# A nanobody against holo-[acyl-carrier-protein] synthase

The surface this nanobody covers on bacterial holo-[acyl-carrier-protein] synthase is a stretch of helices, bordered by a strand and loops, where hydrophobic and charged side chains sit close together.

Target: MAVIGVGIDVCDLDRFAASMERTPGLRDRLFTPAEAARPLASLAARFAAKEALAKALGAPAGLAWHDAEVFSEESGRPRFDLRGTVRARADQLGVVHVHVSLSHDAGIASAVVVLES

Starting nanobody: QVQLQESGGGLVQAGGSLRLSCAVSGIPDNYVIMYWYRQAPGKQRELVAIIFPFGSTQYADSAKGRFTISRDNTKNTVYLQMDNLKPEDTAVYYCNASDDADTYWGQGTQVTVSS

The two are predicted to dock like this:
């Protein structure tokens, strides 16, 4: 197994909140219905995860935000469910395992994504 | 309909600066990842810079330290500030946005750097 890509992203919670308030429909654009019901801090962390994933995949054009859904396992551990445009790109790169970790502290949400073959 | 229109290109001497603009209409620019690409004569189009919906950025190695991508959400406009320009930066510069199956390109703006 080899690391194919790594991505890291951070998201300022106050700026995230302001963008959601300023732009009607942005939440539904960026998040699936299953994700969108979460509290604001959780949404910010999940979006940081989606941006980190895009970076790890080489930030190609054509990735749809809804094709990378973040969910929690029973343990509380975050996981990606990849489909559509994102699954296609991951397959193109030979990605077999996707690892993600989320954190938020001091008004910042952050995420790291590691892609393995 | 979504449209991207680049402006700000031109002729500049080596060491100079230019700021490119990409005016976005038909979609809020924070719905999508926005890109700057360039294509020099006889070469393949190459990525220059990326800006993500909430301001995170990435740069090609050739652009790091000299180019800055930014946006003004109040104007729905993405910028590429290019400093310390070199003759090898001569290219047509394109902005690009992708939305699922749809990809939108501007018409391009010519940047020519003379020695």
């Amino acid at each position: 197994m080899a690391v194919i890509g790594v991505g890291i992203d951070v998201c300022d919670l106050d700026r995230f909140a302001a963008s959601m308030e300023r732009t009607p429909g942005l939440r539904d654009r960026l998040f699936t219905p299953a994700e969108a019901a979460r509290p604001l801090a959780s949404l910010a962390a999940r979006f940081a995860a989606k941006e980190a994933l895009a970076k790890a995949l080489g930030a190609p054009a054509g990735l749809a935000w809804h094709d990378a859904e973040v969910f929690s396992e029973e343990s509380g551990r975050p996981r990606f469910d990849l489909r559509g445009t994102v699954r296609a790109r991951a397959d193109q790169l030979g990605v077999v395992h996707v690892h993600v970790s989320l954190s938020h502290d001091a008004g910042i949400a952050s995420a790291v994504v590691v892609l393995e073959s | 309909q979504v449209q991207l229109q680049e402006s700000g290109g031109g002729l500049v001497q080596a060491g100079g600066s230019l700021r490119l603009s990409c005016a976005v209409s038909g979609i809020p620019d924070n719905y999508v990842i926005m890109y700057w690409y360039r294509q020099a004569p006889g070469k393949q189009r190459e990525l220059v810079a990326i800006i993500f919906p909430f301001g995170s950025t990435q740069y090609a190695d050739s652009a790091k330290g000299r180019f800055t991508i930014s946006r003004d959400n109040t104007k729905n406009t993405v910028y590429l500030q290019m400093d310390n320009l070199k003759p090898e930066d001569t290219a047509v510069y394109y902005c690009n946005a992708s939305d699922d199956a749809d990809t939108y390109w501007g018409q391009g703006t010519q940047v020519t750097v003379s020695s």

Every structure and every change in binding described here is computed, not measured. Numbering runs sequentially along each chain, without an antibody scheme. Each mutant is built on the reference, the best design so far, and its edits carry forward only if it becomes the new reference.

## V32M/D100V

With V32M/D100V, is binding to the target tightened or loosened? Loosened, by the look of the prediction. In the reference, Val32 in CDR1 only grazes target Arg29 and Trp65, while Asp100 in CDR3 rests on target Ala64. The mutant has no reliable modelled placement, and these modest contacts do not explain the loss.

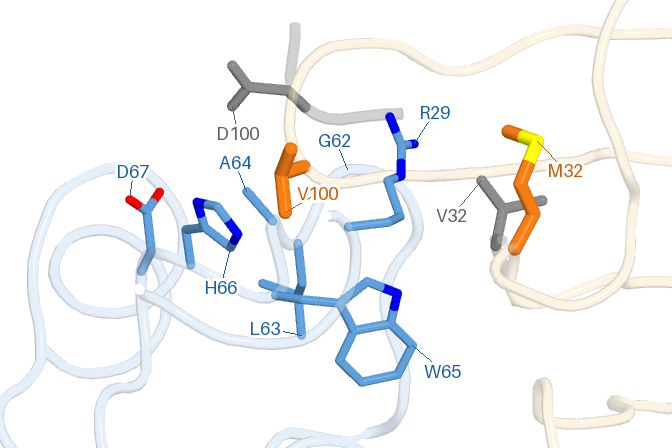
D100V and V32M near target Arg29, Ala64 and Trp65, with old side chains gray, new ones orange and target residues blue. The close-ups each come from a single predicted structure, whose polar contacts are dashed; the text follows the consensus of the predictions, so the two can differ.

## Y31L/F52D

Would Y31L/F52D hurt how this binder sticks? Yes, it is predicted to hurt badly. The binder's Tyr31 lies against target Thr23, Leu26 and Arg29 and hydrogen bonds to the target backbone at Pro24. Its Phe52, in CDR2, leans on target Glu51 and Lys55. No convincing complex emerges, perhaps because both rings are gone and the new aspartate would face a negative glutamate.

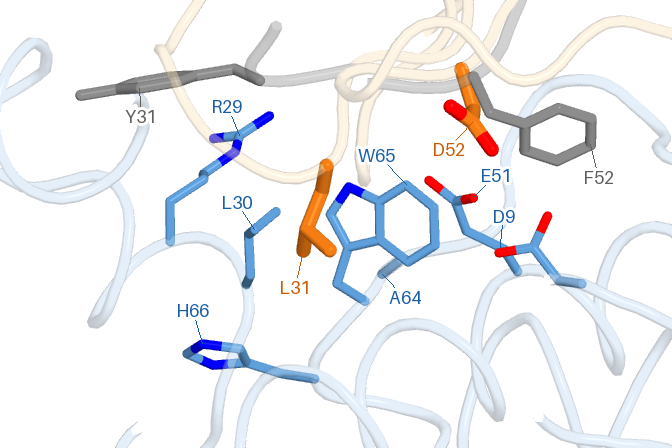
Y31L and F52D with target Arg29, Leu30, Glu51 and Trp65.

## Y35W/F54V

How does Y35W/F54V change binding? It is expected to erode it severely. The binder's Tyr35 hydrogen bonds to the backbone of target Ala59, Pro60 and Ala61, and its Phe54 nestles among target Phe16, Met20, Leu26, Leu30 and Phe47. The mutant's position is uncertain. Tryptophan lacks tyrosine's hydroxyl, and valine may be too short to reach much hydrophobic surface.

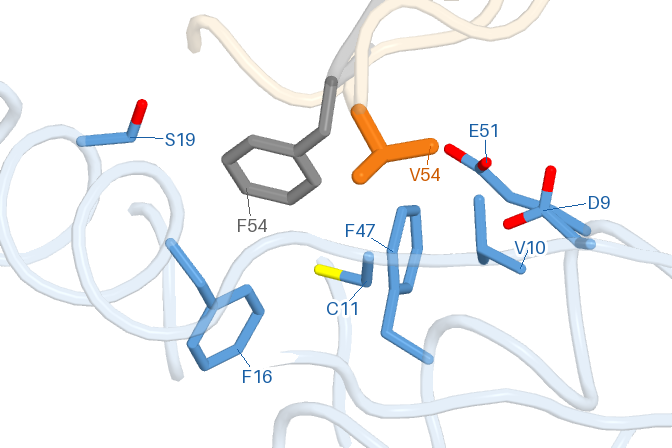
F54V with target Cys11, Phe16 and Phe47.

## I27R/Y31E

Is I27R/Y31E worth making? Probably not, as binding is predicted to fall steeply. The binder's Ile27 just brushes target Arg29, so an arginine there could bring like charges together. Glutamate would replace the binder's Tyr31 ring with a charge beside greasy target Leu26. Either could matter, but the mutant yields no dependable structure to tell them apart.

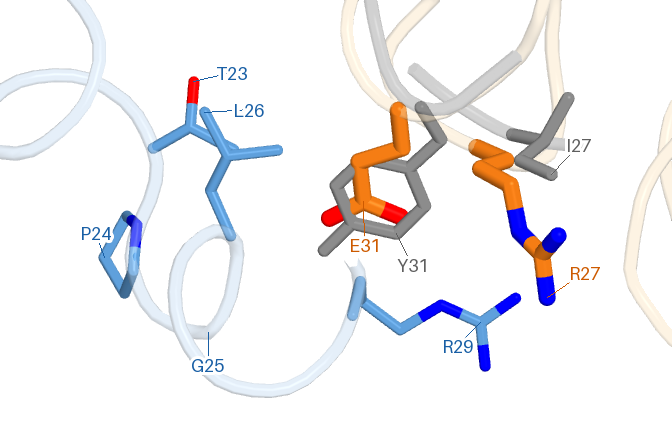
Y31E and I27R with target Thr23, Leu26 and Arg29.

## I33T/D100Y

What verdict does I33T/D100Y earn? Strongly unfavourable, with computed binding going down. The binder's Ile33 sits against target Trp65, a contact that smaller, more polar threonine would plausibly weaken. Tyrosine adds bulk where the binder's Asp100 meets target Ala64. With no settled binding position, the two effects cannot be separated.

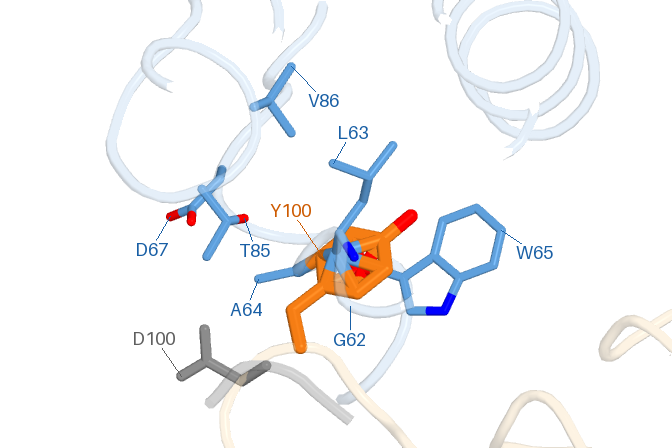
D100Y with target Gly62, Ala64 and Thr85.

## P28V/I33T/Y35L

Does P28V/I33T/Y35L tighten or loosen binding? It loosens it greatly, according to the prediction. The binder's Pro28 touches target Thr23, Ile33 covers target Trp65, and Tyr35 holds the target loop from Ala59 to Ala61. The new arrangement is unresolved, but leucine cannot make side-chain hydrogen bonds, and threonine again offers the target's tryptophan less nonpolar surface.

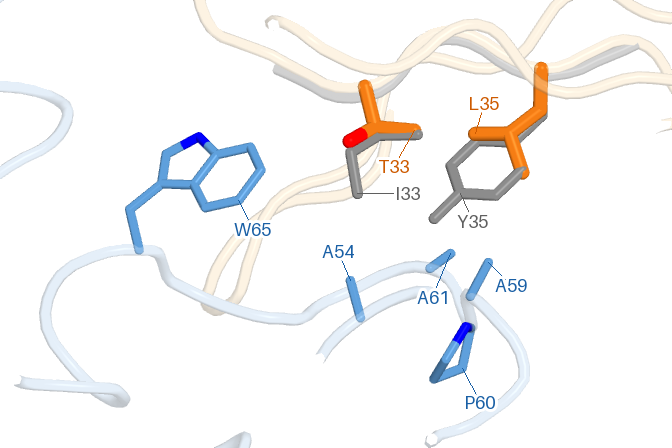
Y35L and I33T with target Ala59, Pro60, Ala61 and Trp65.

## Y31M/S98L

Would Y31M/S98L harm the binder's grip? Yes, heavy damage is predicted. Methionine keeps position 31 hydrophobic but gives up the ring and hydroxyl. In CDR3, Ser98 touches target Ala61 and hydrogen bonds to the backbone of target Gly62, which a leucine side chain cannot do. The mutant cannot be placed reliably, so these remain possible causes.

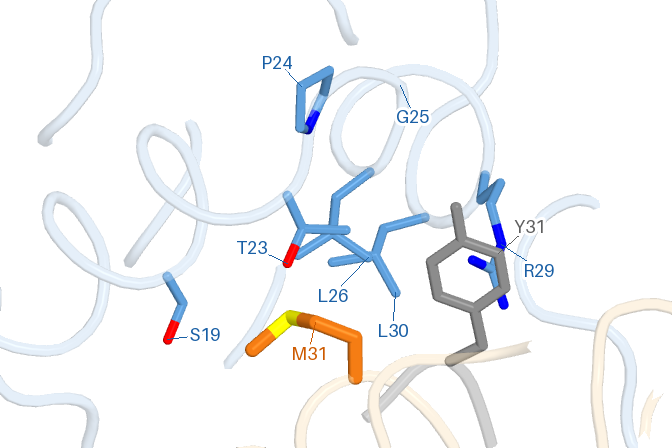
Y31M with target Thr23, Pro24, Leu26 and Arg29.

## Y31H/D99S

How does Y31H/D99S change binding? It erodes predicted binding sharply. Histidine keeps a ring at binder position 31, though a smaller and more polar one. Serine removes the charge that lets the binder's Asp99 form a salt bridge with target Arg29. No trustworthy complex results, possibly because both edits weaken the hold around that arginine.

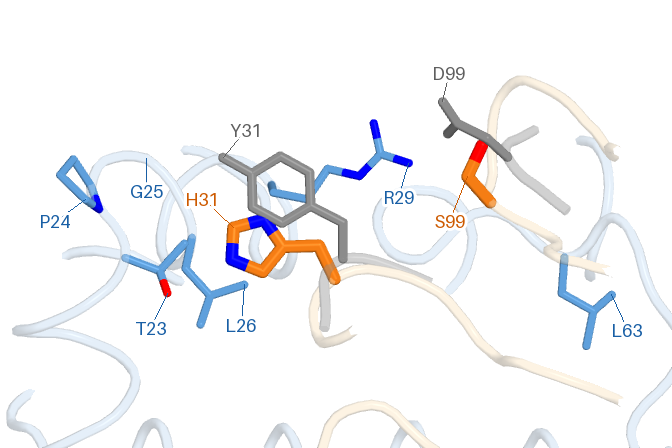
Y31H and D99S with target Pro24, Leu26 and Arg29.

## Y35W/F52W/Q58Y

Is Y35W/F52W/Q58Y worth having? Probably not, since a large drop in binding is predicted. The binder's Phe52 and Gln58 both rest on target Lys55, while its Tyr35 bonds to the nearby target loop. All three side chains grow, and the mutant finds no clear seat. Crowding or the missing hydroxyl at binder position 35 may be responsible.

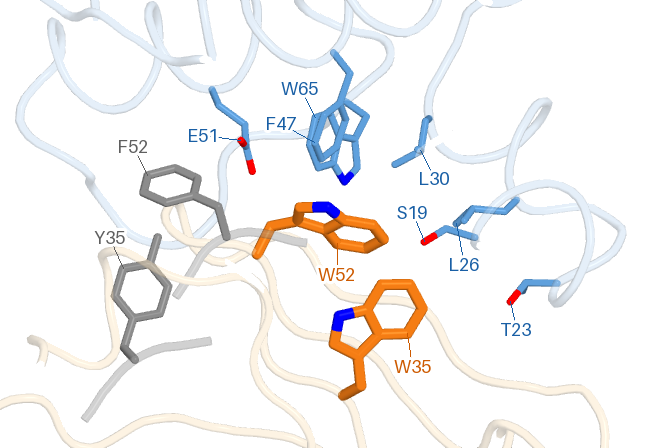
F52W and Y35W with target Phe47, Glu51 and Trp65.

## F54L/T57I/A101P

What is the verdict on F54L/T57I/A101P? Highly favourable, with predicted binding well up, and this mutant becomes the reference. The binder's Phe54 lay toward target Phe16, Leu26 and Leu30. Leu54 instead fits against target Asp9, Cys11, Phe47, Ala48 and Glu51, and its backbone hydrogen bond switches from target Arg15 to Glu51.

Elsewhere, the binder's Tyr31 gains target Leu30 but loses its bond to Pro24. Binder Phe52 reaches target Ala59, and binder Gln58 leaves target Lys55. Positions 57 and 101 make no lasting target contact before or after, so leucine's fit is the likeliest explanation, though those edits could help by shaping the loops.

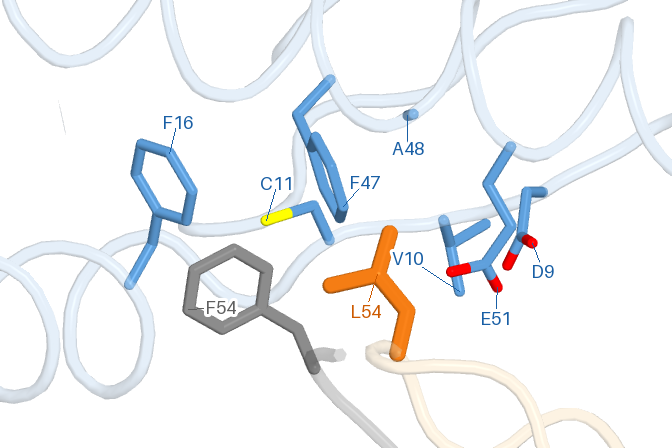
F54L with target Asp9, Cys11, Phe47, Ala48 and Glu51.

## L54F/D99E

With L54F/D99E, is binding tightened or loosened? Much loosened, by the look of the model. The binder's restored Phe54 keeps target Phe47 and the backbone bond to Glu51, but trades Asp9, Cys11 and Ala48 for Phe16, Ser19 and Leu30. Binder Phe52 loses target Ala59. Binder Glu99 forms a salt bridge with target Arg29, which Asp99 now only skims, yet the pair still loses. This supports leucine at 54 without isolating it.

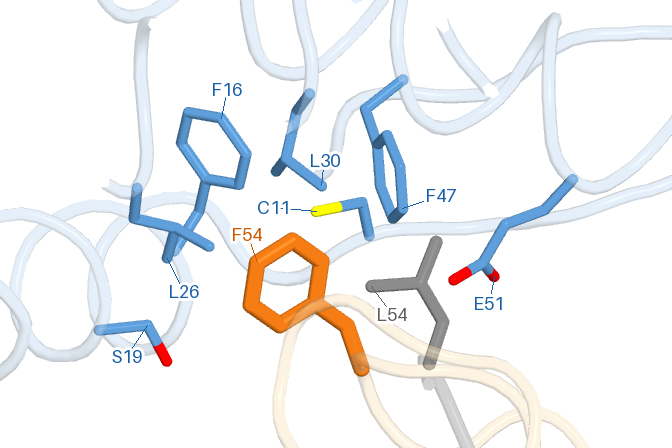
L54F with target Cys11, Phe16, Leu30 and Phe47.

## G55Y/S98I

Would G55Y/S98I hurt binding? Yes, it is predicted to hurt a great deal. The binder's Gly55 sits at the fringe of target Glu51, and its Ser98 hydrogen bonds to the backbone of target Gly62. The mutant's placement is doubtful. Tyrosine may not fit where glycine does, and isoleucine offers the target loop no polar side chain.

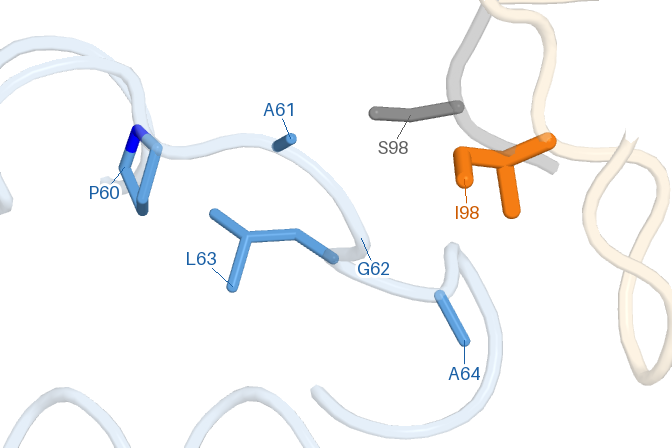
S98I with target Ala61, Gly62 and Leu63.

## P28E/D100F

Briefly, how does P28E/D100F change binding? It boosts predicted binding, making this mutant the reference. The binder's Asp100 lay on target Ala64, close to the like charge of target Asp67. Phe100 removes that charge and spreads over target Gly62, Ala64 and Thr85.

Binder Glu28 has less contact with target Thr23 than proline did, but neighbouring binder Asp29 gains a salt bridge to target Arg29. The binder's Tyr31 adds a backbone hydrogen bond to that arginine, while its Tyr35 stops packing against target Pro60. Either edit could drive the gain, and since valine and tyrosine at 100 appear in losing mutants, removing the charge is no guarantee.

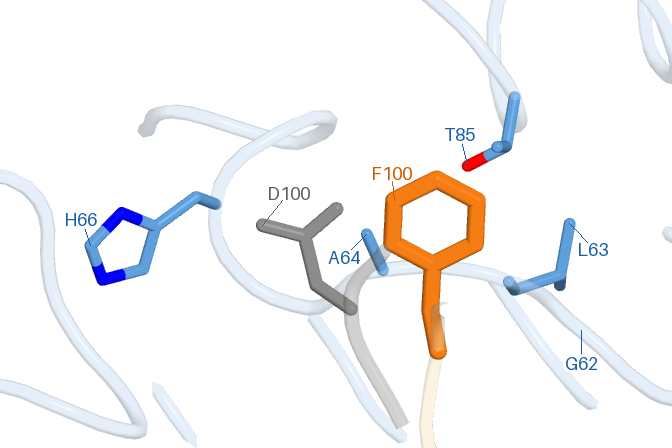
D100F with target Gly62, Ala64 and Thr85.

## P53K/S98T

Is P53K/S98T worth trying? Probably not, as binding is expected to fall a long way. The binder's Pro53 is tucked against target Phe47 and Trp65, an aromatic setting that may poorly accommodate a long, charged lysine. Threonine keeps the hydroxyl of binder Ser98 but adds a branch beside target Ala61 and Gly62. No credible complex is available to apportion the loss.

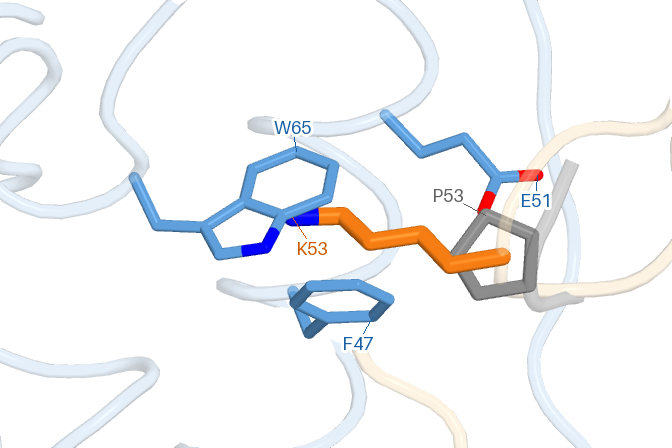
P53K with target Phe47, Glu51 and Trp65.

## D29Q/Y35F/F100M

What verdict suits D29Q/Y35F/F100M? Very unfavourable, with modelled binding going down. Glutamine removes the charge pairing binder Asp29 with target Arg29. Phenylalanine removes the binder's Tyr35 hydroxyl, its link to the backbone of target Ala59 and Pro60. Methionine replaces the ring lying on target Gly62, Ala64 and Thr85. The mutant has no well-defined position, and any of these could contribute.

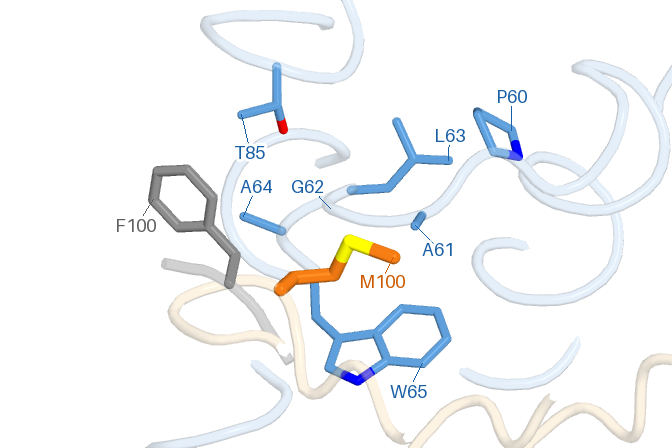
F100M with target Gly62, Ala64 and Thr85.

## F52V/G55F

Does F52V/G55F tighten or loosen binding? The prediction is a major loosening. The binder's Phe52 spans target Glu51, Lys55 and Ala59, a reach valine probably cannot match. Replacing binder Gly55 again puts a ring where there was no side chain, next to target Glu51. How the mutant would sit is unclear.

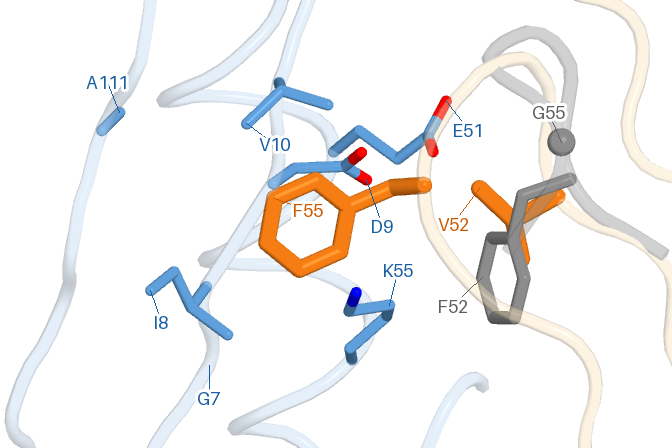
G55F and F52V with target Asp9, Glu51 and Lys55.

## S98N/F100G

Would S98N/F100G hurt how the binder sticks? No, it should actually help, the prediction says, and the mutant becomes the reference. The binder's Ser98 touched target Ala61 and bonded to the Gly62 backbone, whereas Asn98 bonds to the backbone of target Leu63. Binder Gly100 gives up phenylalanine's packing and only grazes target Leu63, Ala64 and Trp65.

The binder's Asp99 and Pro101 now press on target Arg29, with Asp99 adding a backbone hydrogen bond. In exchange, binder Asp29 leaves target Leu26, and binder Tyr31 loses hydrogen bonds to target Ser19 and Trp65. Glycine's flexibility may let CDR3 resettle, though asparagine could equally contribute.

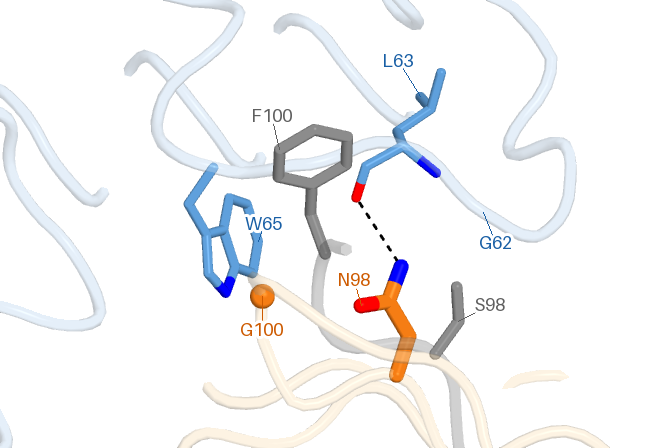
F100G and S98N with target Gly62, Leu63 and Trp65.

## What the target asks of a binder

The best design overall carries P28E/F54L/T57I/S98N/D100G/A101P. It is predicted to bind far better than the starting nanobody, with a confidently modelled interface.

Final nanobody: QVQLQESGGGLVQAGGSLRLSCAVSGIEDNYVIMYWYRQAPGKQRELVAIIFPLGSIQYADSAKGRFTISRDNTKNTVYLQMDNLKPEDTAVYYCNANDGPDTYWGQGTQVTVSS

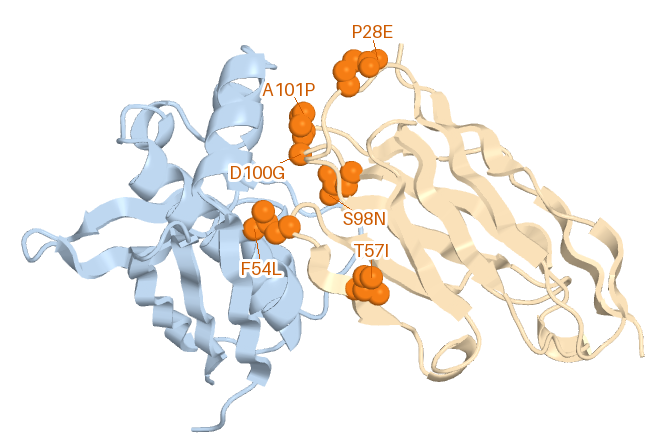
The whole final complex, target pale blue and binder pale orange, with side chains that differ from the start as orange spheres.

The predictions favor a hydrophobic centre. The binder's Tyr31 covers target Phe16, Leu26, Leu30 and Phe47, its Ile33 meets Trp65, and its Pro53 meets Phe47. Binder Leu54 fits by target Cys11 and Ala48, while binder Phe52 spans target Glu51, Lys55 and Ala59.

Around that centre, they favor well-placed polar groups: binder Tyr35 and Asn98 for the target loop's backbone, Ser56 for target Lys55, and Asp29 for target Arg29, backed by the binder's Asp99 and Pro101. Binder position 100 does not appear to need a large side chain.

They disfavor replacing the binder's Tyr31, Ile33, Tyr35 or Phe52, putting lysine at 53, adding a ring at 55, or using leucine, isoleucine or threonine at 98. Because every mutant combines edits, these preferences are inferred from combinations and none is established alone.